Swapping residues in a nanobody against a histidine phosphatase family protein

The target is a histidine phosphatase family protein from Candidatus Uhrbacteria, possibly just one domain of it. The site is a largely hydrophobic surface made of a helix, the loop after it and nearby strands.

Target sequence: MSKRTVYLVLVRHTQTDHNAEHRYSGAREDVPLNETGLEQARGLANTLGLLRLSFEPVWCSDLIRTQQVGRIIAGLVDRRLVLDPRLREVDIGQMGGLIKNEALARFPEPHFRTSSSDFDFTSIGGESRTQVVARLQACFDQILETYGAPDDENAVFVIVISHGTALRIMLEELGINPPVLHEQGGFQTICYSKEVDND

Starting nanobody: QVQLQESGGGLVQPGGSLRLSCAASGRIDDSYFVSWFRQAPGKEREFVATAFESFGFRFYADSVQGRFTVSRDNAKNTVYLQMNSLKPEDTAVYYCAIINLGGELSNLVYWGQGTQVTVSS

Numbering is sequential along each chain, not an antibody scheme. The structures and binding changes all come from a computer model of each variant, and none is measured.

At the start, the binder's CDR2 phenylalanines lie around target Tyr7, Leu53 and Phe157, while CDR3 reaches target Phe187 and the helix from Gln40 to Leu50. Each trial is built on the best design so far, the parent sequence, and compared with it.

For G102S, the predicted binding outlook is positive. This CDR3 glycine only grazes target Val180, His182 and Phe187, and serine is similarly peripheral, trading His182 for Gln188 and Thr189. However, binder Gly103 gains a backbone hydrogen bond to target Phe187, and binder Ile99 reaches target Leu50. Serine may steady the loop. G102S joins the parent sequence.

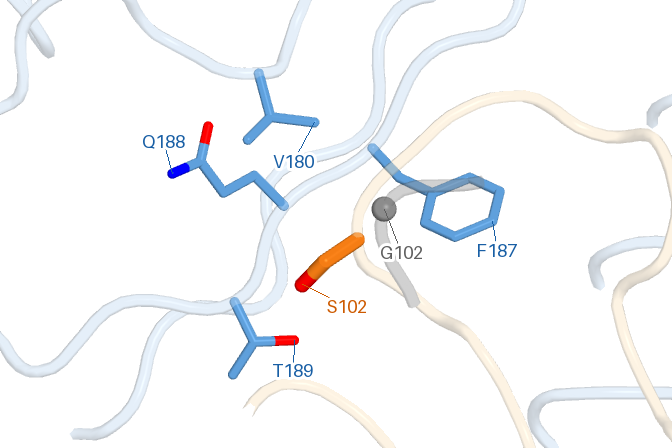
G102S near target Val180, Phe187, Gln188 and Thr189, with the old side chain gray, the new one orange and target residues blue. Here and below, any dashes link polar atoms that lie close in one sampled model; only those that persist from model to model count as bonds in the text.

Computationally, the binder carrying N100T binds less favorably than the parent sequence. Asn100 in CDR3 merely brushes target Phe187, and threonine makes no lasting contact. Meanwhile, binder Leu101 leaves target Leu48 and Leu51, and the Gly103 hydrogen bond disappears. Asparagine probably helps shape the loop, and it stays.

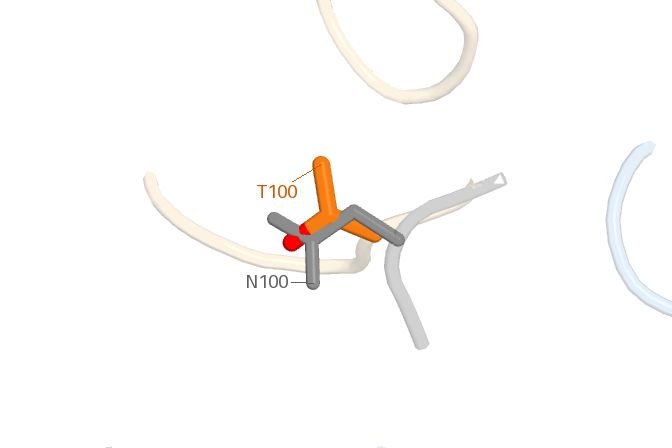
N100T, with no target residue close enough to draw.

The L108F+V109T pair is predicted to reduce affinity sharply. In the parent sequence, these CDR3 residues cover target Thr47 and Phe187 (Leu108) and Leu50 (Val109). The variant cannot be placed reliably on the target. A bulky ring could crowd the helix, or a hydroxyl could suit Leu50 poorly, but neither is tested alone. Both are dropped.

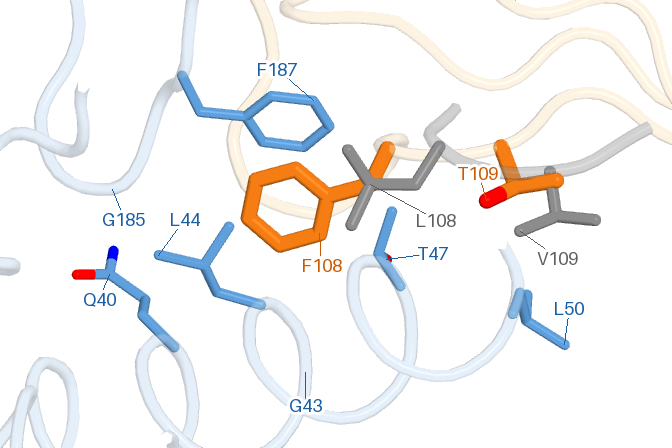
L108F+V109T with target Leu44, Thr47, Leu50 and Phe187.

With F57Y+N100L, the modelled binding outlook is negative. In CDR2, tyrosine keeps the phenylalanine's contacts with target Leu53, Ala155 and Phe157. Leu100 skims target Phe187 as asparagine does, but binder Leu101 loses target Leu48, Leu51 and Phe187. The resemblance to N100T casts suspicion on position 100 without proving it responsible. The parent sequence stands.

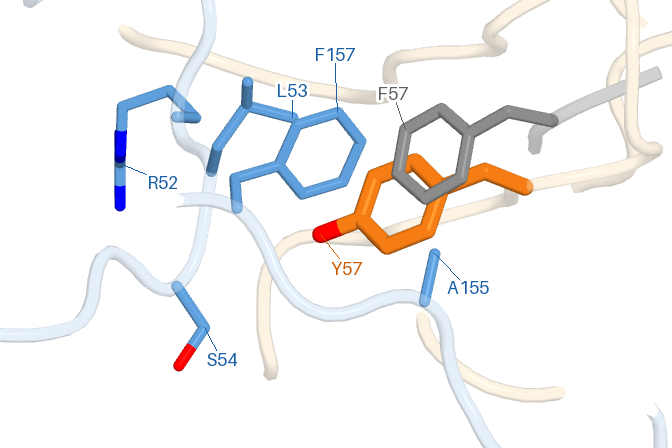
F57Y near target Arg52, Leu53, Ala155 and Phe157.

In the model, the binder carrying S35F+F57L compares unfavorably with the parent sequence. In CDR1, Phe35 rests against target Leu50 and Leu51, where serine hardly reaches Leu51. Leu57 keeps target Ala155 and Phe157 but exchanges Leu53 for Tyr7. Binder Phe59 picks up Leu53, while binder Leu101 loses target Leu48. Added hydrophobic contact in one spot may disturb another, and neither swap is kept.

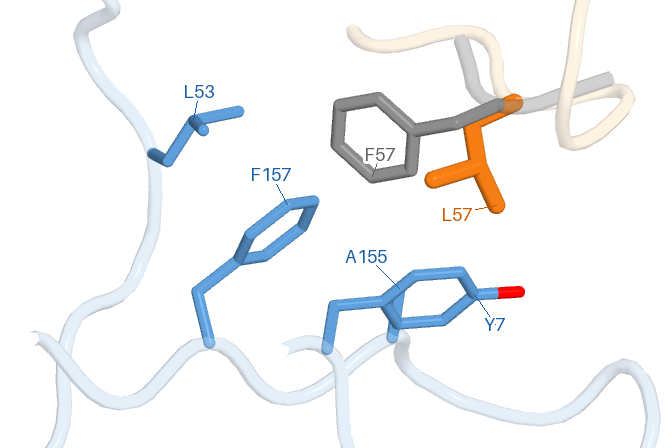
F57L among target Tyr7, Leu53, Ala155 and Phe157.

T50F+S102F is expected to weaken binding greatly. Binder Thr50, in CDR2, sits at the fringe of target Leu51 and Leu53, and Ser102 lies loosely beside target Phe187 to Thr189. With both enlarged, no dependable binding arrangement emerges. Light contact need not mean there is room for a ring, though either swap could be responsible. Both are discarded.

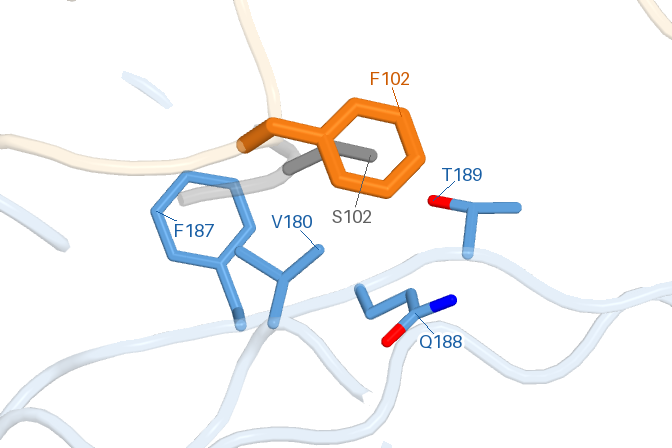
S102F beside target Val180, Phe187, Gln188 and Thr189.

For F33H, the computed binding outlook is negative. Phe33 in CDR1 nestles against target Leu51, Leu53 and Phe157, whereas histidine holds no consistent contact, and the CDR2 rings shuffle partners. This greasy patch likely prefers a nonpolar ring to a polar one, so Phe33 remains.

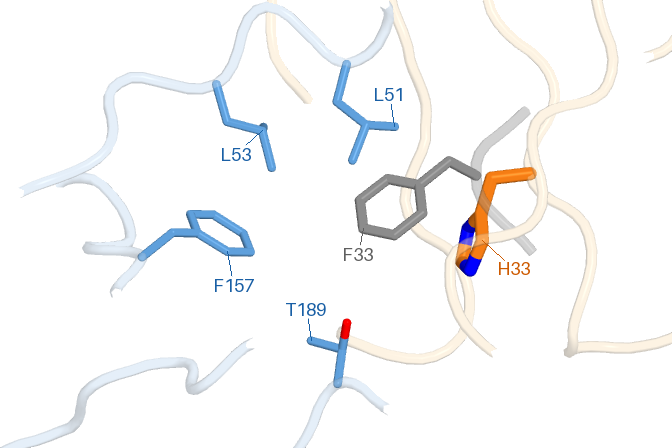
F33H facing target Leu51, Leu53, Phe157 and Thr189.

Computationally, the binder carrying T50I binds less well than the parent sequence. Isoleucine gets no more purchase on target Leu51 and Leu53 than threonine does. Binder Phe33 loses target Leu53, binder Ile99 loses target Leu50, and target Thr189 passes from binder Phe52 to Phe55. The extra bulk may nudge neighbors aside, so Thr50 is retained.

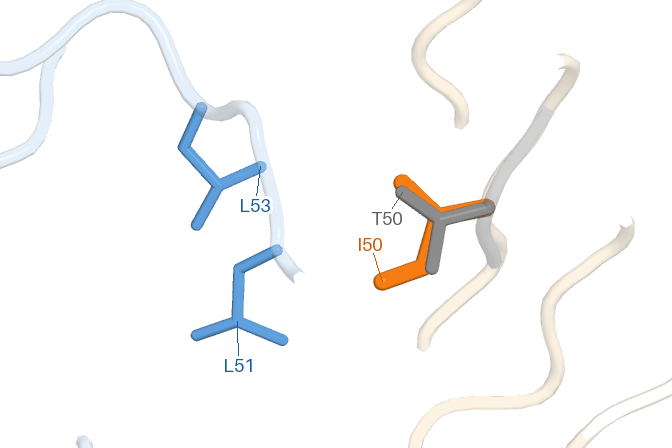
T50I near target Leu51 and Leu53.

The G103A swap is predicted to enhance affinity. Alanine preserves this CDR3 position's backbone hydrogen bond to target Phe187. Over in CDR2, Phe52 moves from target Thr189 to Tyr7 and Phe157, Phe55 trades Ile190 for Ala155, and Phe57 lets go of Phe157. Those exchanges offer no clear explanation, but alanine's more restricted backbone may favor the bound loop shape. G103A is carried forward.

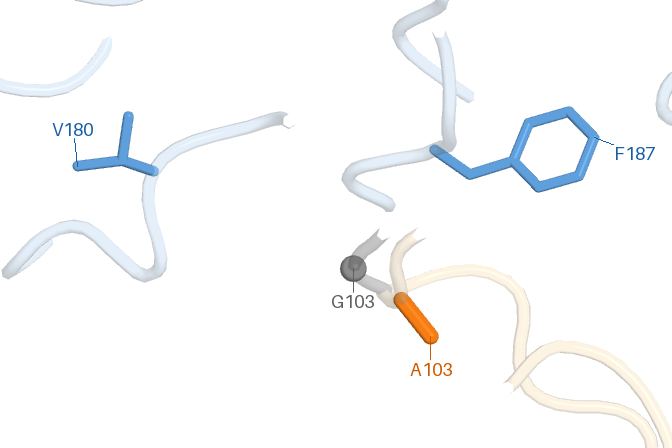
G103A next to target Val180 and Phe187.

With S35G+V109I, the predicted binding outlook is strongly negative. In the parent sequence, binder Ser35 lightly meets target Leu51 and Val109 leans on target Leu50, but the variant yields no trustworthy complex. Glycine could loosen the fold, or isoleucine could overfill a snug spot. Both swaps are set aside.

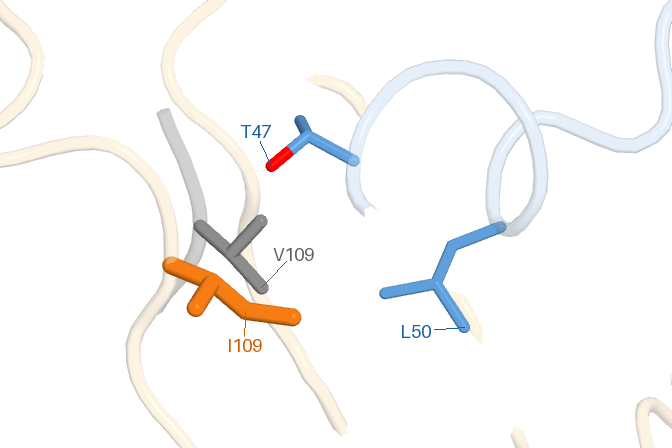
V109I by target Thr47 and Leu50.

In the model, the binder carrying E104P binds comparably to the parent sequence. Glu104 in CDR3 only skirts target Val180, His182 and Gly186, and proline does much the same without His182. The charge seems to contribute little here. With no clear gain, Glu104 stays.

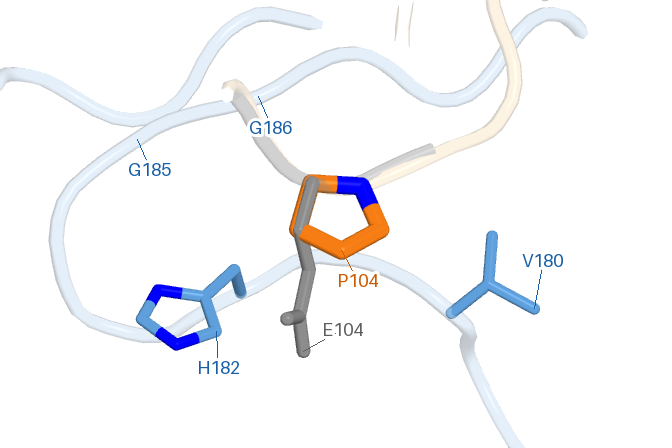
E104P near target Val180, His182, Gly185 and Gly186.

The E104D+L105F pair is expected to lower affinity. The shorter Asp104 has no stable target contact. Next door, Phe105 retains leucine's contacts with target Gln40, Leu44 and Gly185 and adds Thr14 and Gln184. Farther off, binder Phe33 loses target Leu53 and the CDR2 rings rearrange. The larger ring may alter how the nanobody sits, though the swaps cannot be separated. Neither is adopted.

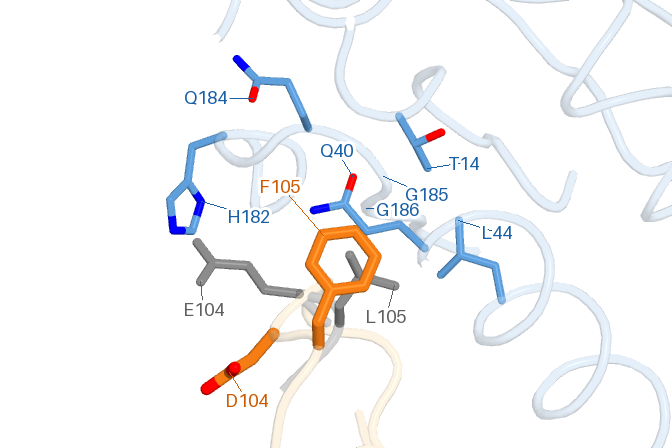
E104D+L105F with target Thr14, Gln40, Leu44, His182 and Gly185.

For S35T+F57Y, the computed binding outlook is positive. Thr35 lightly touches target Leu50 as well as Leu51. Tyr57 keeps the ring against target Leu53 and adds a hydrogen bond to the backbone of target Arg52, which phenylalanine's side chain cannot make. That plausibly helps, but F57Y also appears in the unsuccessful pairing with N100L, so the credit belongs to the combination. Both swaps enter the parent sequence.

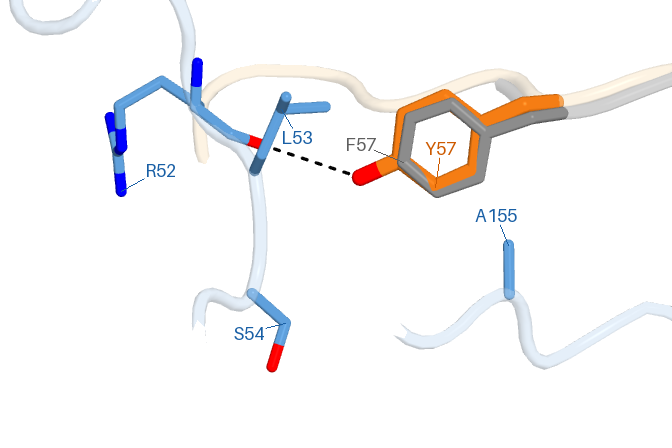
F57Y alongside target Arg52, Leu53, Ser54 and Ala155.

Computationally, the binder carrying F52W+Y57P falls short of the parent sequence. In CDR2, Phe52 by now has no persistent contact, while tryptophan reaches target Tyr7, Phe157 and Thr189. Pro57 also meets Tyr7 and Phe157, giving up Leu53 and the Arg52 hydrogen bond. The nanobody shifts, with Phe55 leaving target Tyr7 and Ala155 and Phe59 leaving target Arg52. The new contacts apparently fail to compensate, and the pair is dropped.

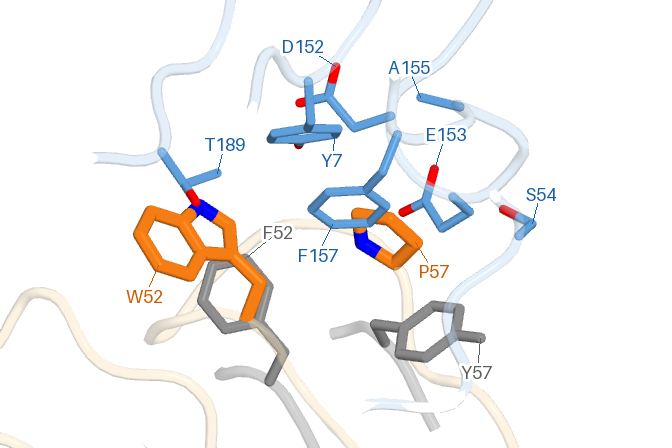
F52W+Y57P near target Tyr7, Ala155, Phe157 and Thr189.

Y57R+E104G is predicted to cut affinity substantially. Arg57 abandons target Arg52 and Leu53 to hydrogen bond with Tyr7 and the Glu153 backbone. Gly104 gives up the glutamate's current contact with target His182 and just brushes Glu183. Binder Phe59 also loses target Arg52, and binder Leu101 loses target Val9. Losing the ring, loosening CDR3 or both could explain the drop. The parent sequence is unchanged.

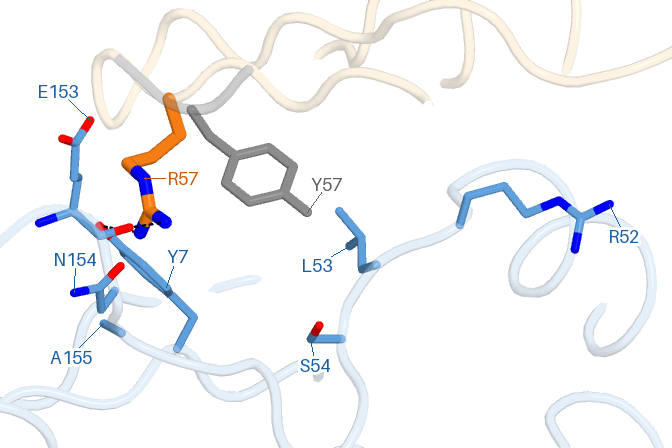
Y57R with target Tyr7, Arg52, Leu53 and Glu153.

The best design overall carries S35T+F57Y+G102S+G103A. It is predicted to bind far better than the starting nanobody, with moderate confidence in the modelled interface.

Final sequence: QVQLQESGGGLVQPGGSLRLSCAASGRIDDSYFVTWFRQAPGKEREFVATAFESFGYRFYADSVQGRFTVSRDNAKNTVYLQMNSLKPEDTAVYYCAIINLSAELSNLVYWGQGTQVTVSS

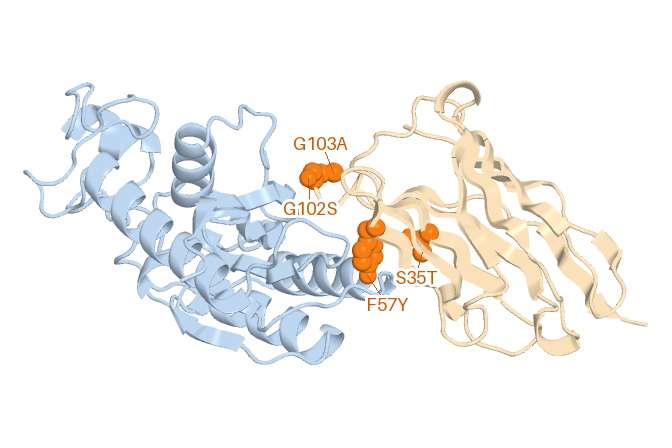
The final complex, with the target pale blue, the binder pale orange and side chains that differ from the start as orange spheres.

The predictions favor nonpolar cover for this target's leucine-rich surface. Binder Phe33 lies on target Leu51, Leu53 and Phe157, while Phe37, Ile99, Val109 and Trp111 surround target Leu50. Binder Leu101 meets target Val9, Leu48, Leu51 and Phe187, and Leu105 and Leu108 follow the helix. Aromatic side chains suit the flank, with binder Phe55 on target Tyr7, Ala155 and Phe157, and Phe47, Phe59 and Tyr57 at target Arg52.

They also favor a CDR3 that hydrogen bonds to the target backbone at Phe187 and Thr189, through Leu101 and the small Ser102 and Ala103, with Asn100 left in place. Threonine suits binder position 50, and position 35 when paired with Tyr57. The swaps to avoid are histidine at 33, threonine at 100 and isoleucine at 50. On the weaker evidence of paired swaps, the predictions also discourage removing the ring at 57, changing Val109, or adding rings at 35, 50, 102, 105 or 108.